# Design review: a nanobody against a dinitrogenase iron-molybdenum cofactor biosynthesis domain protein

The starting design is a nanobody (VHH) modelled with its CDR3 loop and one framework face against the target, a dinitrogenase iron-molybdenum cofactor biosynthesis domain-containing protein. All structures and effects described here come from computation, and none from experiment.

Target sequence: MRIAVASSDGKNVDLHFGKARSICIFDFDEEGNNKSFIEKRKVEFEPGQKHQWMKTLDVIQDCDIMICVQTGFKSKFGIEEAGIKLVEDEGPIDDVLNRYIEHYKFMKSPL

Starting nanobody: QWQLVESGGGLVQAGGSLRLSCTASGFLVRRIDIGWYRQTAGNEREWVAFIKKDGTIDYADSVEGRFTISRDNAKNTVYLQMNSLKPEDTAVYYCAAFVTIPGYQVVELYWGQGTPVTVSS

Predicted complex (target, then binder):
Amino acid sequence: MRIAVASSDGKNVDLHFGKARSICIFDFDEEGNNKSFIEKRKVEFEPGQKHQWMKTLDVIQDCDIMICVQTGFKSKFGIEEAGIKLVEDEGPIDDVLNRYIEHYKFMKSPL
Amino acid sequence: QWQLVESGGGLVQAGGSLRLSCTASGFLVRRIDIGWYRQTAGNEREWVAFIKKDGTIDYADSVEGRFTISRDNAKNTVYLQMNSLKPEDTAVYYCAAFVTIPGYQVVELYWGQGTPVTVSS
Repeated sequence: MRIAVASSDGKNVDLHFGKARSICIFDFDEEGNNKSFIEKRKVEFEPGQKHQWMKTLDVIQDCDIMICVQTGFKSKFGIEEAGIKLVEDEGPIDDVLNRYIEHYKFMKSPL
Repeated sequence: QWQLVESGGGLVQAGGSLRLSCTASGFLVRRIDIGWYRQTAGNEREWVAFIKKDGTIDYADSVEGRFTISRDNAKNTVYLQMNSLKPEDTAVYYCAAFVTIPGYQVVELYWGQGTPVTVSS
């Protein structure tokens, strides 16, 4: 499971999807137990263009989950069409990842 | 549990009007971002209009000035008033909502079943 987070400083989720110039990538095993930091990705954008969110989406095409502080309505649809789960959250990356992993484990639990 | 139901589609002459409705169950339209999409045969879904929970509204260029999105919180319903209809507006119209799950901050997408609109020349 690959999780992308929009972070300016590698410590906090603090960027909007369409304005994120930096994305941190984490891998988790299928159980959600073992975290690995993979890399930090830069997002290049076209000056003066209104399609910056598409550039962010291009950078995360291999990811299962995207976490950022906010998204626009059209970018939410684009993320969904890419098969990427969207989380709108903020704060320390470890806290944000733990909140999502708790949700993931809850949804995976057999009943 | 969470459901969107569209209604109001039908056959109409070019230049005519229709009002589509999207009624929500299980969540409040005042608390979500909700929009209209349409799909013609053999094509991908095309965005038409949205209304955000804060009241922000936007339209696709192809419908701006002809279509009006609105929200009735008492009826838990979002409307799309379609005026000056053209044959190219012929499509199945879908209501879609993005809902943030409290506590986990996960954004979920919900679609309605679609309502067909045919604009004859």

Residues are numbered sequentially along each chain, without an antibody numbering scheme.

CDR3 runs alongside a target strand, with backbone hydrogen bonds from binder Gln105 to target Glu88 and from binder Val107 to target Leu86. Nearby, binder Tyr104 and Val106 reach the target helix that carries His103. On another helix, the target's Phe73 and Phe77 meet an aromatic patch formed by the binder's Tyr37, Phe50, Phe98 and Trp111. Salt bridges join binder Asp33 to target Lys76 and binder Glu108 to target Lys85, while binder Glu44 lies near the like-charged target Glu81.

Each mutant is made from the best design so far, the incumbent, and is compared with it.

## 1. R30S

R30S is expected to leave affinity about the same. This CDR1 position makes no lasting contact with the target as either arginine or serine, which probably explains why removing a long, positively charged side chain matters so little. The starting design remains the incumbent.

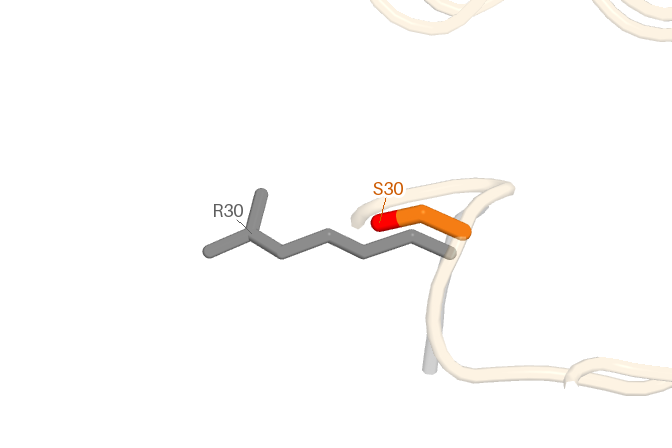
R30S, with the old side chain in gray and the new in orange; target residues, blue in these close-ups, are too distant to appear here. Throughout, dashed lines are the polar contacts of just the one model drawn; the description keeps to bonds found in a majority of the models.

## 2. F98P

F98P, in CDR3, is expected to reduce affinity. The binder's Phe98 rests against target Phe73, Lys76 and Phe77, whereas the proline mutant has no reliably predicted binding mode. Proline removes the aromatic ring and restricts the backbone, and either could be costly in this sequence. The change is not kept.

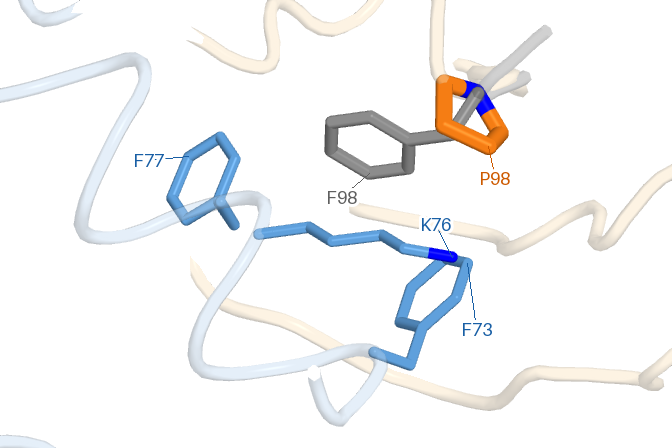
F98P laid onto the earlier design's pose, with target Phe73, Lys76 and Phe77.

## 3. F50M

With F50M, the expected effect is reduced affinity. Phe50, in the binder's CDR2, contacts target Phe73, and with methionine there the placement of the nanobody becomes uncertain. Methionine is also hydrophobic, so the result suggests that a flat, rigid ring suits this contact better than a flexible chain. Phe50 stays.

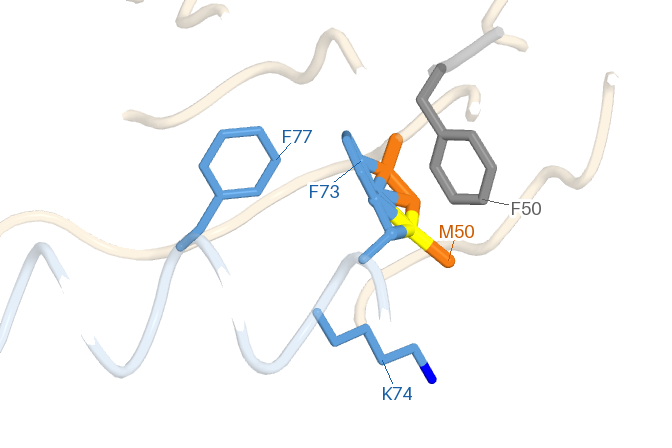
F50M beside target Phe73, Lys74 and Phe77.

## 4. F98M

The change F98M is expected to reduce affinity and is set aside. No dependable model of the complex emerges to show whether methionine inherits the phenylalanine's contacts with target Phe73, Lys76 and Phe77. Hydrophobic character alone appears insufficient at this position.

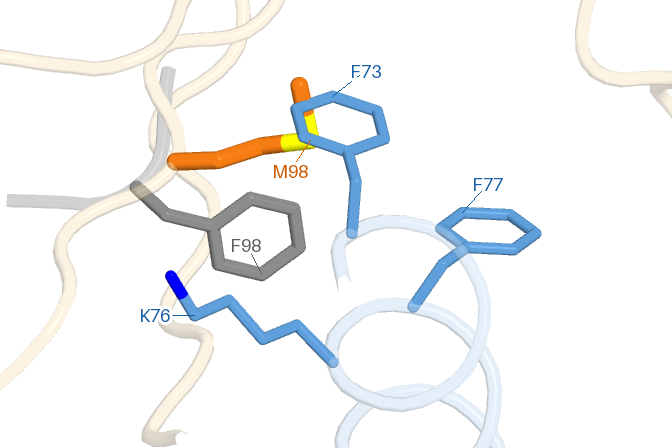
F98M superimposed on the earlier design's pose, near target Phe73, Lys76 and Phe77.

## 5. L109D

L109D is predicted to reduce affinity. The binder's Leu109, late in CDR3, lies against target Glu80. Aspartate would remove nonpolar surface and put a negative charge beside another, although this is an inference because the mutant cannot be placed with confidence. The incumbent keeps its leucine.

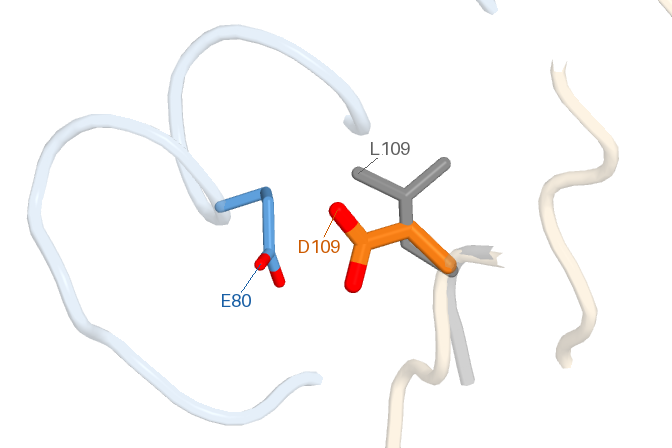
L109D laid onto the earlier design's pose, next to target Glu80.

## 6. F98W

For F98W, the expectation is reduced affinity. Tryptophan offers a larger ring system where phenylalanine meets target Phe73, Lys76 and Phe77, but the mutant's binding mode is unresolved. Aromatic character is apparently not enough either, and shape may matter more. The change is dropped.

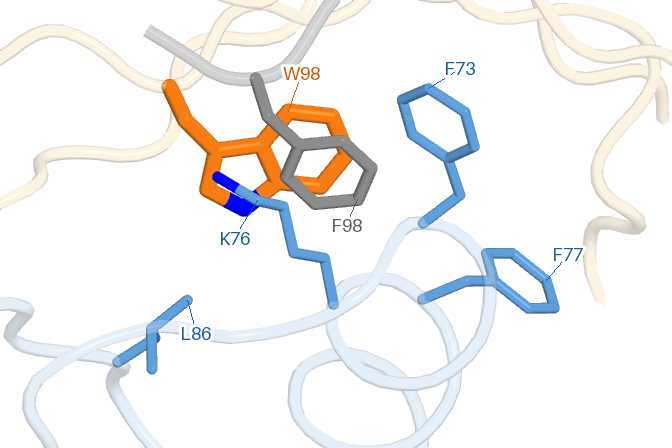
F98W with target Phe73, Lys76, Phe77 and Leu86.

## 7. Y104Q

Y104Q is expected to reduce affinity, so the tyrosine stays. In the incumbent, this CDR3 residue leans on the target's Glu102 and His103. Glutamine can still form hydrogen bonds but lacks a broad ring to lay against the histidine. That is a plausible cost, though there is no trustworthy mutant structure to confirm it.

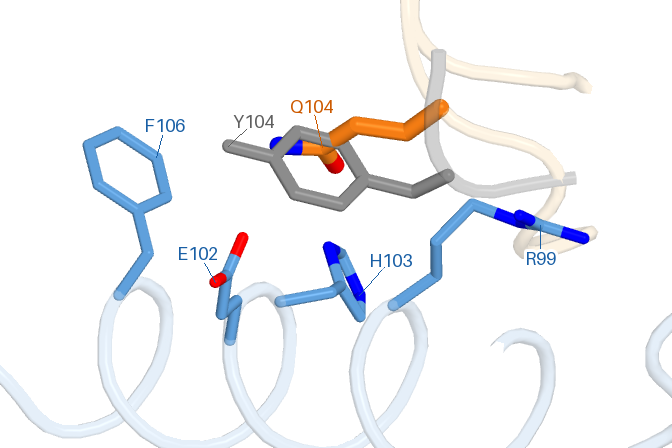
Y104Q with target Arg99, Glu102, His103 and Phe106.

## 8. L109N

Reduced affinity is expected from L109N, which is not adopted. The leucine that contacts target Glu80 gives way to a neutral amide, and the predicted complex becomes uncertain. Since asparagine and aspartate both fare worse, charge repulsion is unlikely to be the whole explanation. Loss of leucine's nonpolar bulk fits both results.

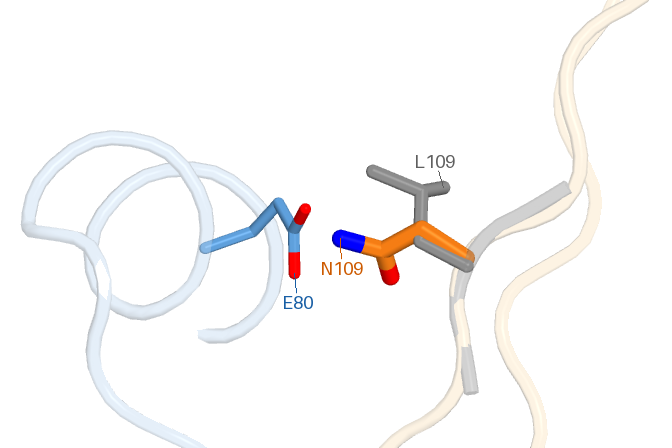
L109N superimposed on the earlier design's pose, with target Glu80.

## 9. V106A

V106A is expected to reduce affinity. The binder's Val106 sits between the strand-pairing residues of CDR3 and nestles against target Lys85, Tyr100 and His103, touching both strand and helix. The alanine mutant has no well-defined pose, perhaps because a lone methyl group cannot fill that space. Valine is retained.

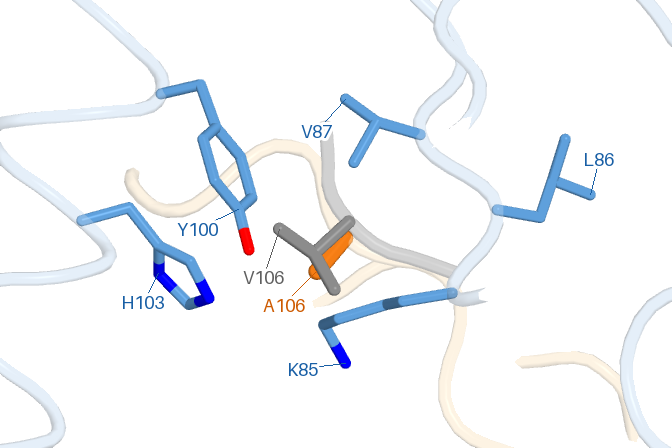
V106A among target Lys85, Leu86, Val87, Tyr100 and His103.

## 10. I34T

I34T, in CDR1, is expected to enhance affinity. Isoleucine only grazes target Phe73, and the smaller, more polar threonine does the same, so the contacts do not explain the gain. An indirect effect on neighbouring binder residues is possible. This mutant becomes the incumbent.

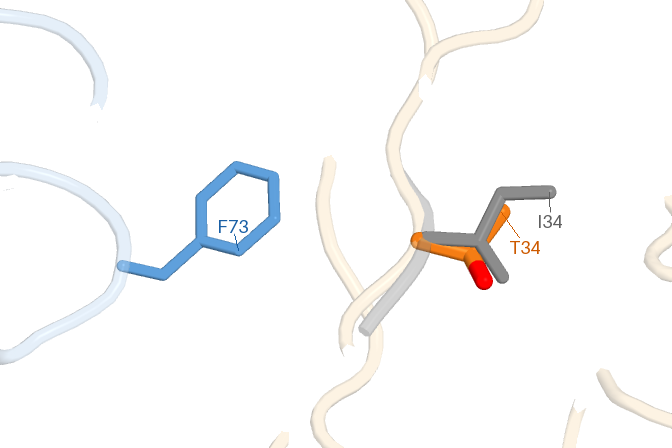
I34T near target Phe73.

## 11. F98P

Made on the I34T incumbent, F98P is expected to reduce affinity sharply. Phenylalanine still contacts target Phe73, Lys76 and Phe77 in this background, and proline again leaves the binding mode in doubt. Threonine at binder position 34 evidently does not make the ring dispensable. The incumbent is unchanged.

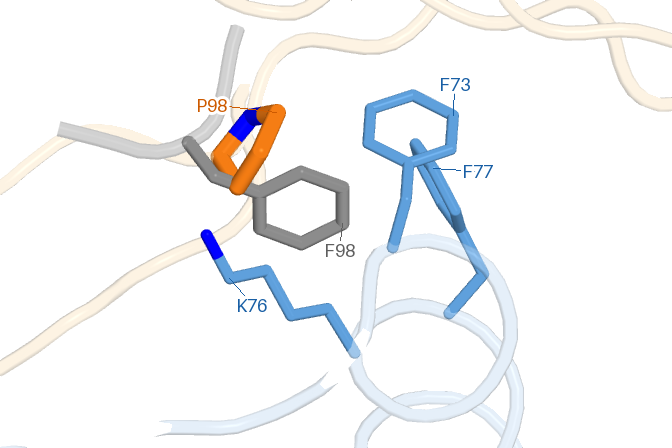
F98P with target Phe73, Lys76 and Phe77.

## 12. K52E

The charge reversal K52E is expected to enhance affinity greatly. Lys52, in the binder's CDR2, has no stable contact with the target. Glutamate settles against target Gly72 and Phe73 and forms a hydrogen bond to the Phe73 backbone. This is where a target loop enters a helix, and the exposed backbone amides at a helix start generally suit a carboxylate. The target's nearby Lys74 and Lys76 may also favor an acid over another lysine.

Elsewhere, target Glu88 gains a salt bridge from binder Lys53 and a hydrogen bond from binder Thr100, although Lys53 also comes near the positive charge of target Lys76. The benefit may therefore be spread across the interface. K52E joins I34T in the incumbent.

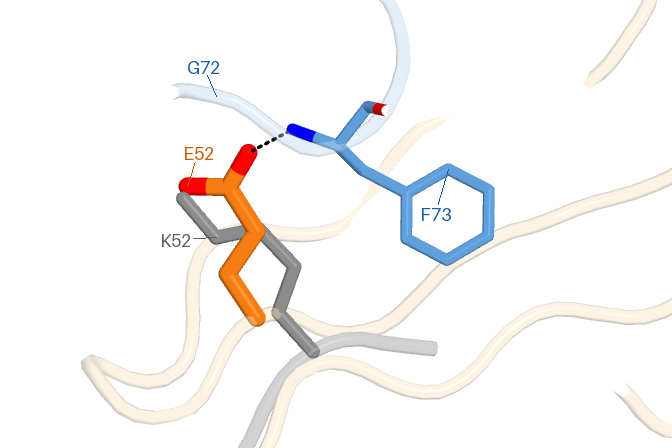
K52E beside target Gly72 and Phe73.

## 13. D54T

D54T leaves predicted affinity essentially unchanged. Aspartate and threonine at this CDR2 position both merely brush target Gln70. The close approach of binder Lys53 to target Lys76 disappears, but separating those like charges brings no clear net benefit. The change is not carried forward.

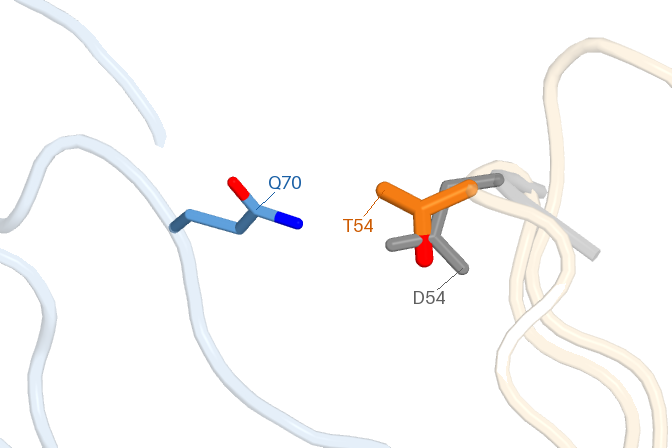
D54T near target Gln70.

## 14. F98M

On the I34T+K52E incumbent, F98M is expected to reduce affinity by a large margin. Methionine still reaches target Lys76 and Phe77 but loses Phe73. Target Glu88 also loses its salt bridge with binder Lys53, its hydrogen bond with binder Thr100, and a hydrogen bond from binder Gln105 to its backbone. A flexible side chain here may hold the surrounding loops less precisely. The incumbent stands.

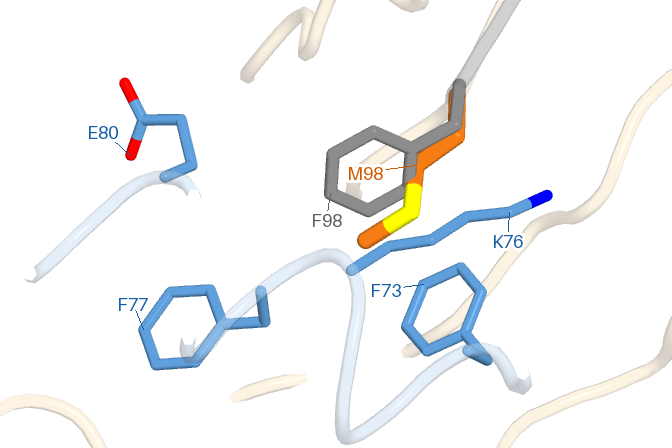
F98M with target Phe73, Lys76, Phe77 and Glu80.

## 15. F98W

F98W, in the same background, is expected to reduce affinity. Tryptophan keeps the contacts with target Phe73, Lys76 and Phe77 and extends to target Glu80, while binder Leu109 loses its own contact with that glutamate. The larger ring may be displacing a useful neighbour, so its extra reach is no advantage. It is not kept.

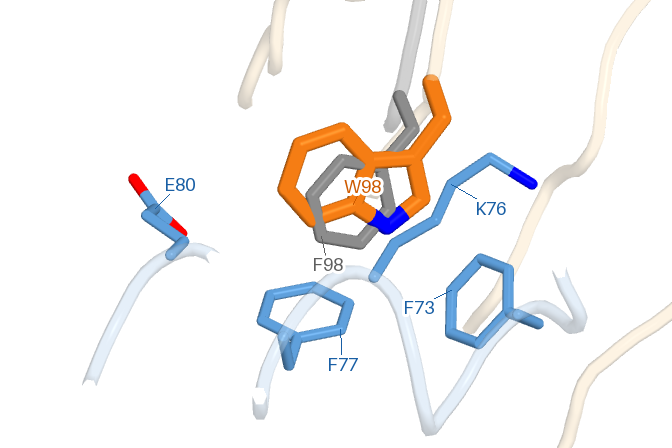
F98W alongside target Phe73, Lys76, Phe77 and Glu80.

## 16. D33I

The expected effect of D33I is to reduce affinity. Asp33, in the binder's CDR1, touches target Phe73 and forms a salt bridge with target Lys76. Isoleucine simply lies against the lysine, with no charge to pair with it.

Neighbouring contacts shift as well. Binder Trp47 gains target Phe73 as binder Tyr37 loses it, and target Lys74 trades its contact with binder Phe50 for a salt bridge to binder Asp58. Binder Lys53 is also no longer close to target Lys76. These adjustments apparently fail to repay the loss of the original salt bridge, and aspartate stays.

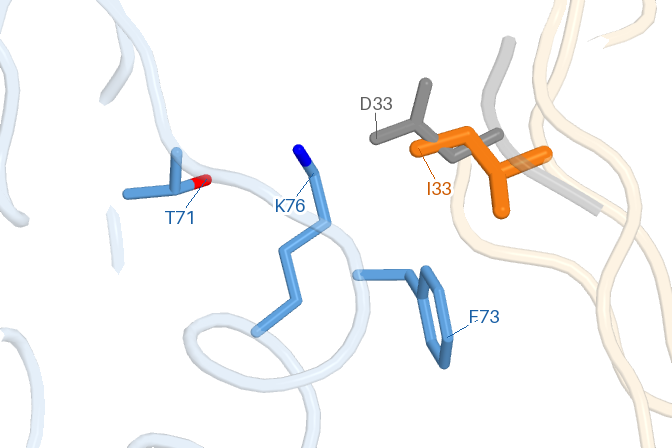
D33I with target Thr71, Phe73 and Lys76.

## 17. F98P

Made on the I34T+K52E incumbent, F98P is expected to enhance affinity. Proline's compact ring contacts target Phe73, Lys76 and Phe77, as phenylalanine does, and binder Ala96 now reaches Phe77 too. Binder Glu52 loses its hydrogen bond to the target Phe73 backbone, and binder Lys53 loses both its salt bridge to target Glu88 and its unfavorable proximity to target Lys76.

This background differs from that of mutant 11 only by K52E, so the reversal depends on that change. One reading is that, once position 52 favors the bound arrangement, a small, rigid residue lets the target helix sit more snugly. The incumbent becomes I34T+K52E+F98P.

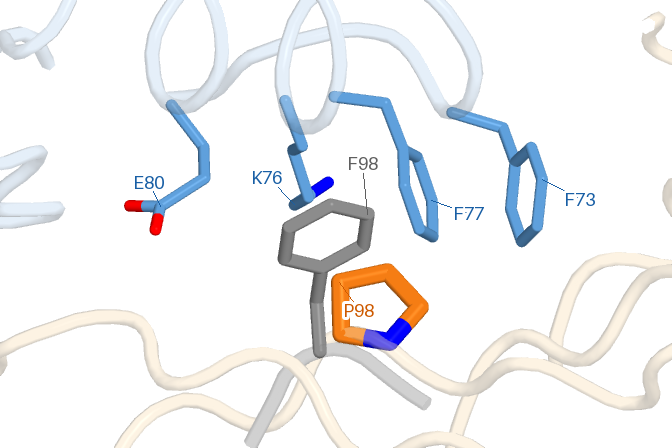
F98P alongside target Phe73, Lys76, Phe77 and Glu80.

## 18. V107N

V107N is expected to reduce affinity severely and is discarded. In the incumbent, Val107 pairs its backbone with target Leu86 and fits against target Lys76, Leu86 and Glu88. No credible binding mode is found for the mutant. Asparagine is polar and less inclined to form a strand than the β-branched valine, so it may disturb both packing and pairing.

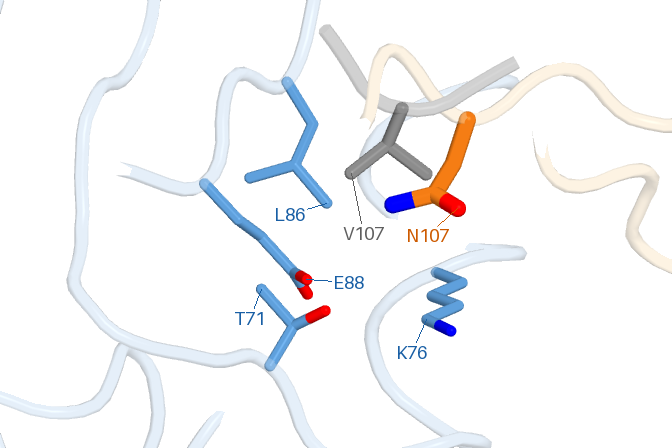
V107N among target Thr71, Lys76, Leu86 and Glu88.

## 19. Y104F

Y104F, which removes a hydroxyl group, is expected to reduce affinity. Either ring rests on target His103, but in the mutant the neighbouring binder Gln105 loses a hydrogen bond to the backbone of target Glu88. The hydroxyl may help position this part of CDR3, although the direct contacts do not show how. Tyrosine is kept.

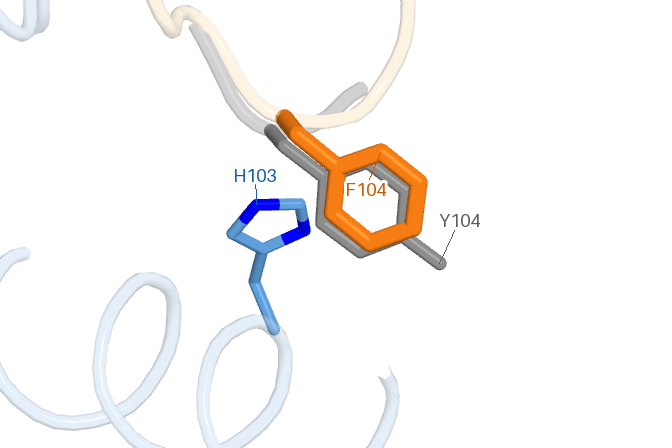
Y104F beside target His103.

## The resulting design

The best design overall is I34T+K52E+F98P. Its interface is predicted with confidence, and the changes together are expected to enhance affinity greatly over the starting nanobody.

Final sequence: QWQLVESGGGLVQAGGSLRLSCTASGFLVRRIDTGWYRQTAGNEREWVAFIEKDGTIDYADSVEGRFTISRDNAKNTVYLQMNSLKPEDTAVYYCAAPVTIPGYQVVELYWGQGTPVTVSS

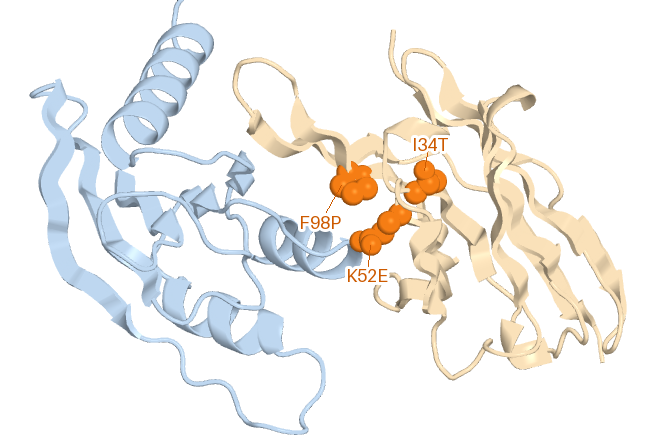
The whole final complex, with the target in pale blue, the binder in pale orange and the side chains that differ from the start as orange spheres.

## What this target wants from a binder

The predictions favor a close-fitting nonpolar surface around the target's Phe73 and Phe77, supplied by binder Tyr37, Trp47, Phe50, Ala96, Pro98, Leu109 and Trp111. Within it, a ring is preferred to methionine at position 50, and leucine to a short polar residue at 109. Position 98 does best as proline when Glu52 is present and as phenylalanine otherwise, so a change rejected in one background can deserve another test in the next. The roles of the other patch residues rest on modelled contacts alone.

Near the start of that target helix, the models prefer acidic binder residues: aspartate at 33 to pair with target Lys76, and glutamate over lysine at 52. Glu52 does not keep its backbone hydrogen bond in the final design, so that bond is unlikely to be its whole contribution. Threonine is favored at binder position 34 for reasons that remain unclear, while positions 30 and 54 tolerate the small polar replacements tried.

Along the target strand, the predictions favor CDR3 backbone pairing with target Leu86 and Glu88, supported by valines at binder positions 106 and 107 and by a tyrosine at 104, hydroxyl included, against target His103. They argue against shrinking binder Val106, making Val107 or Leu109 polar, replacing Asp33 with a hydrophobic residue, or putting methionine or tryptophan at position 98.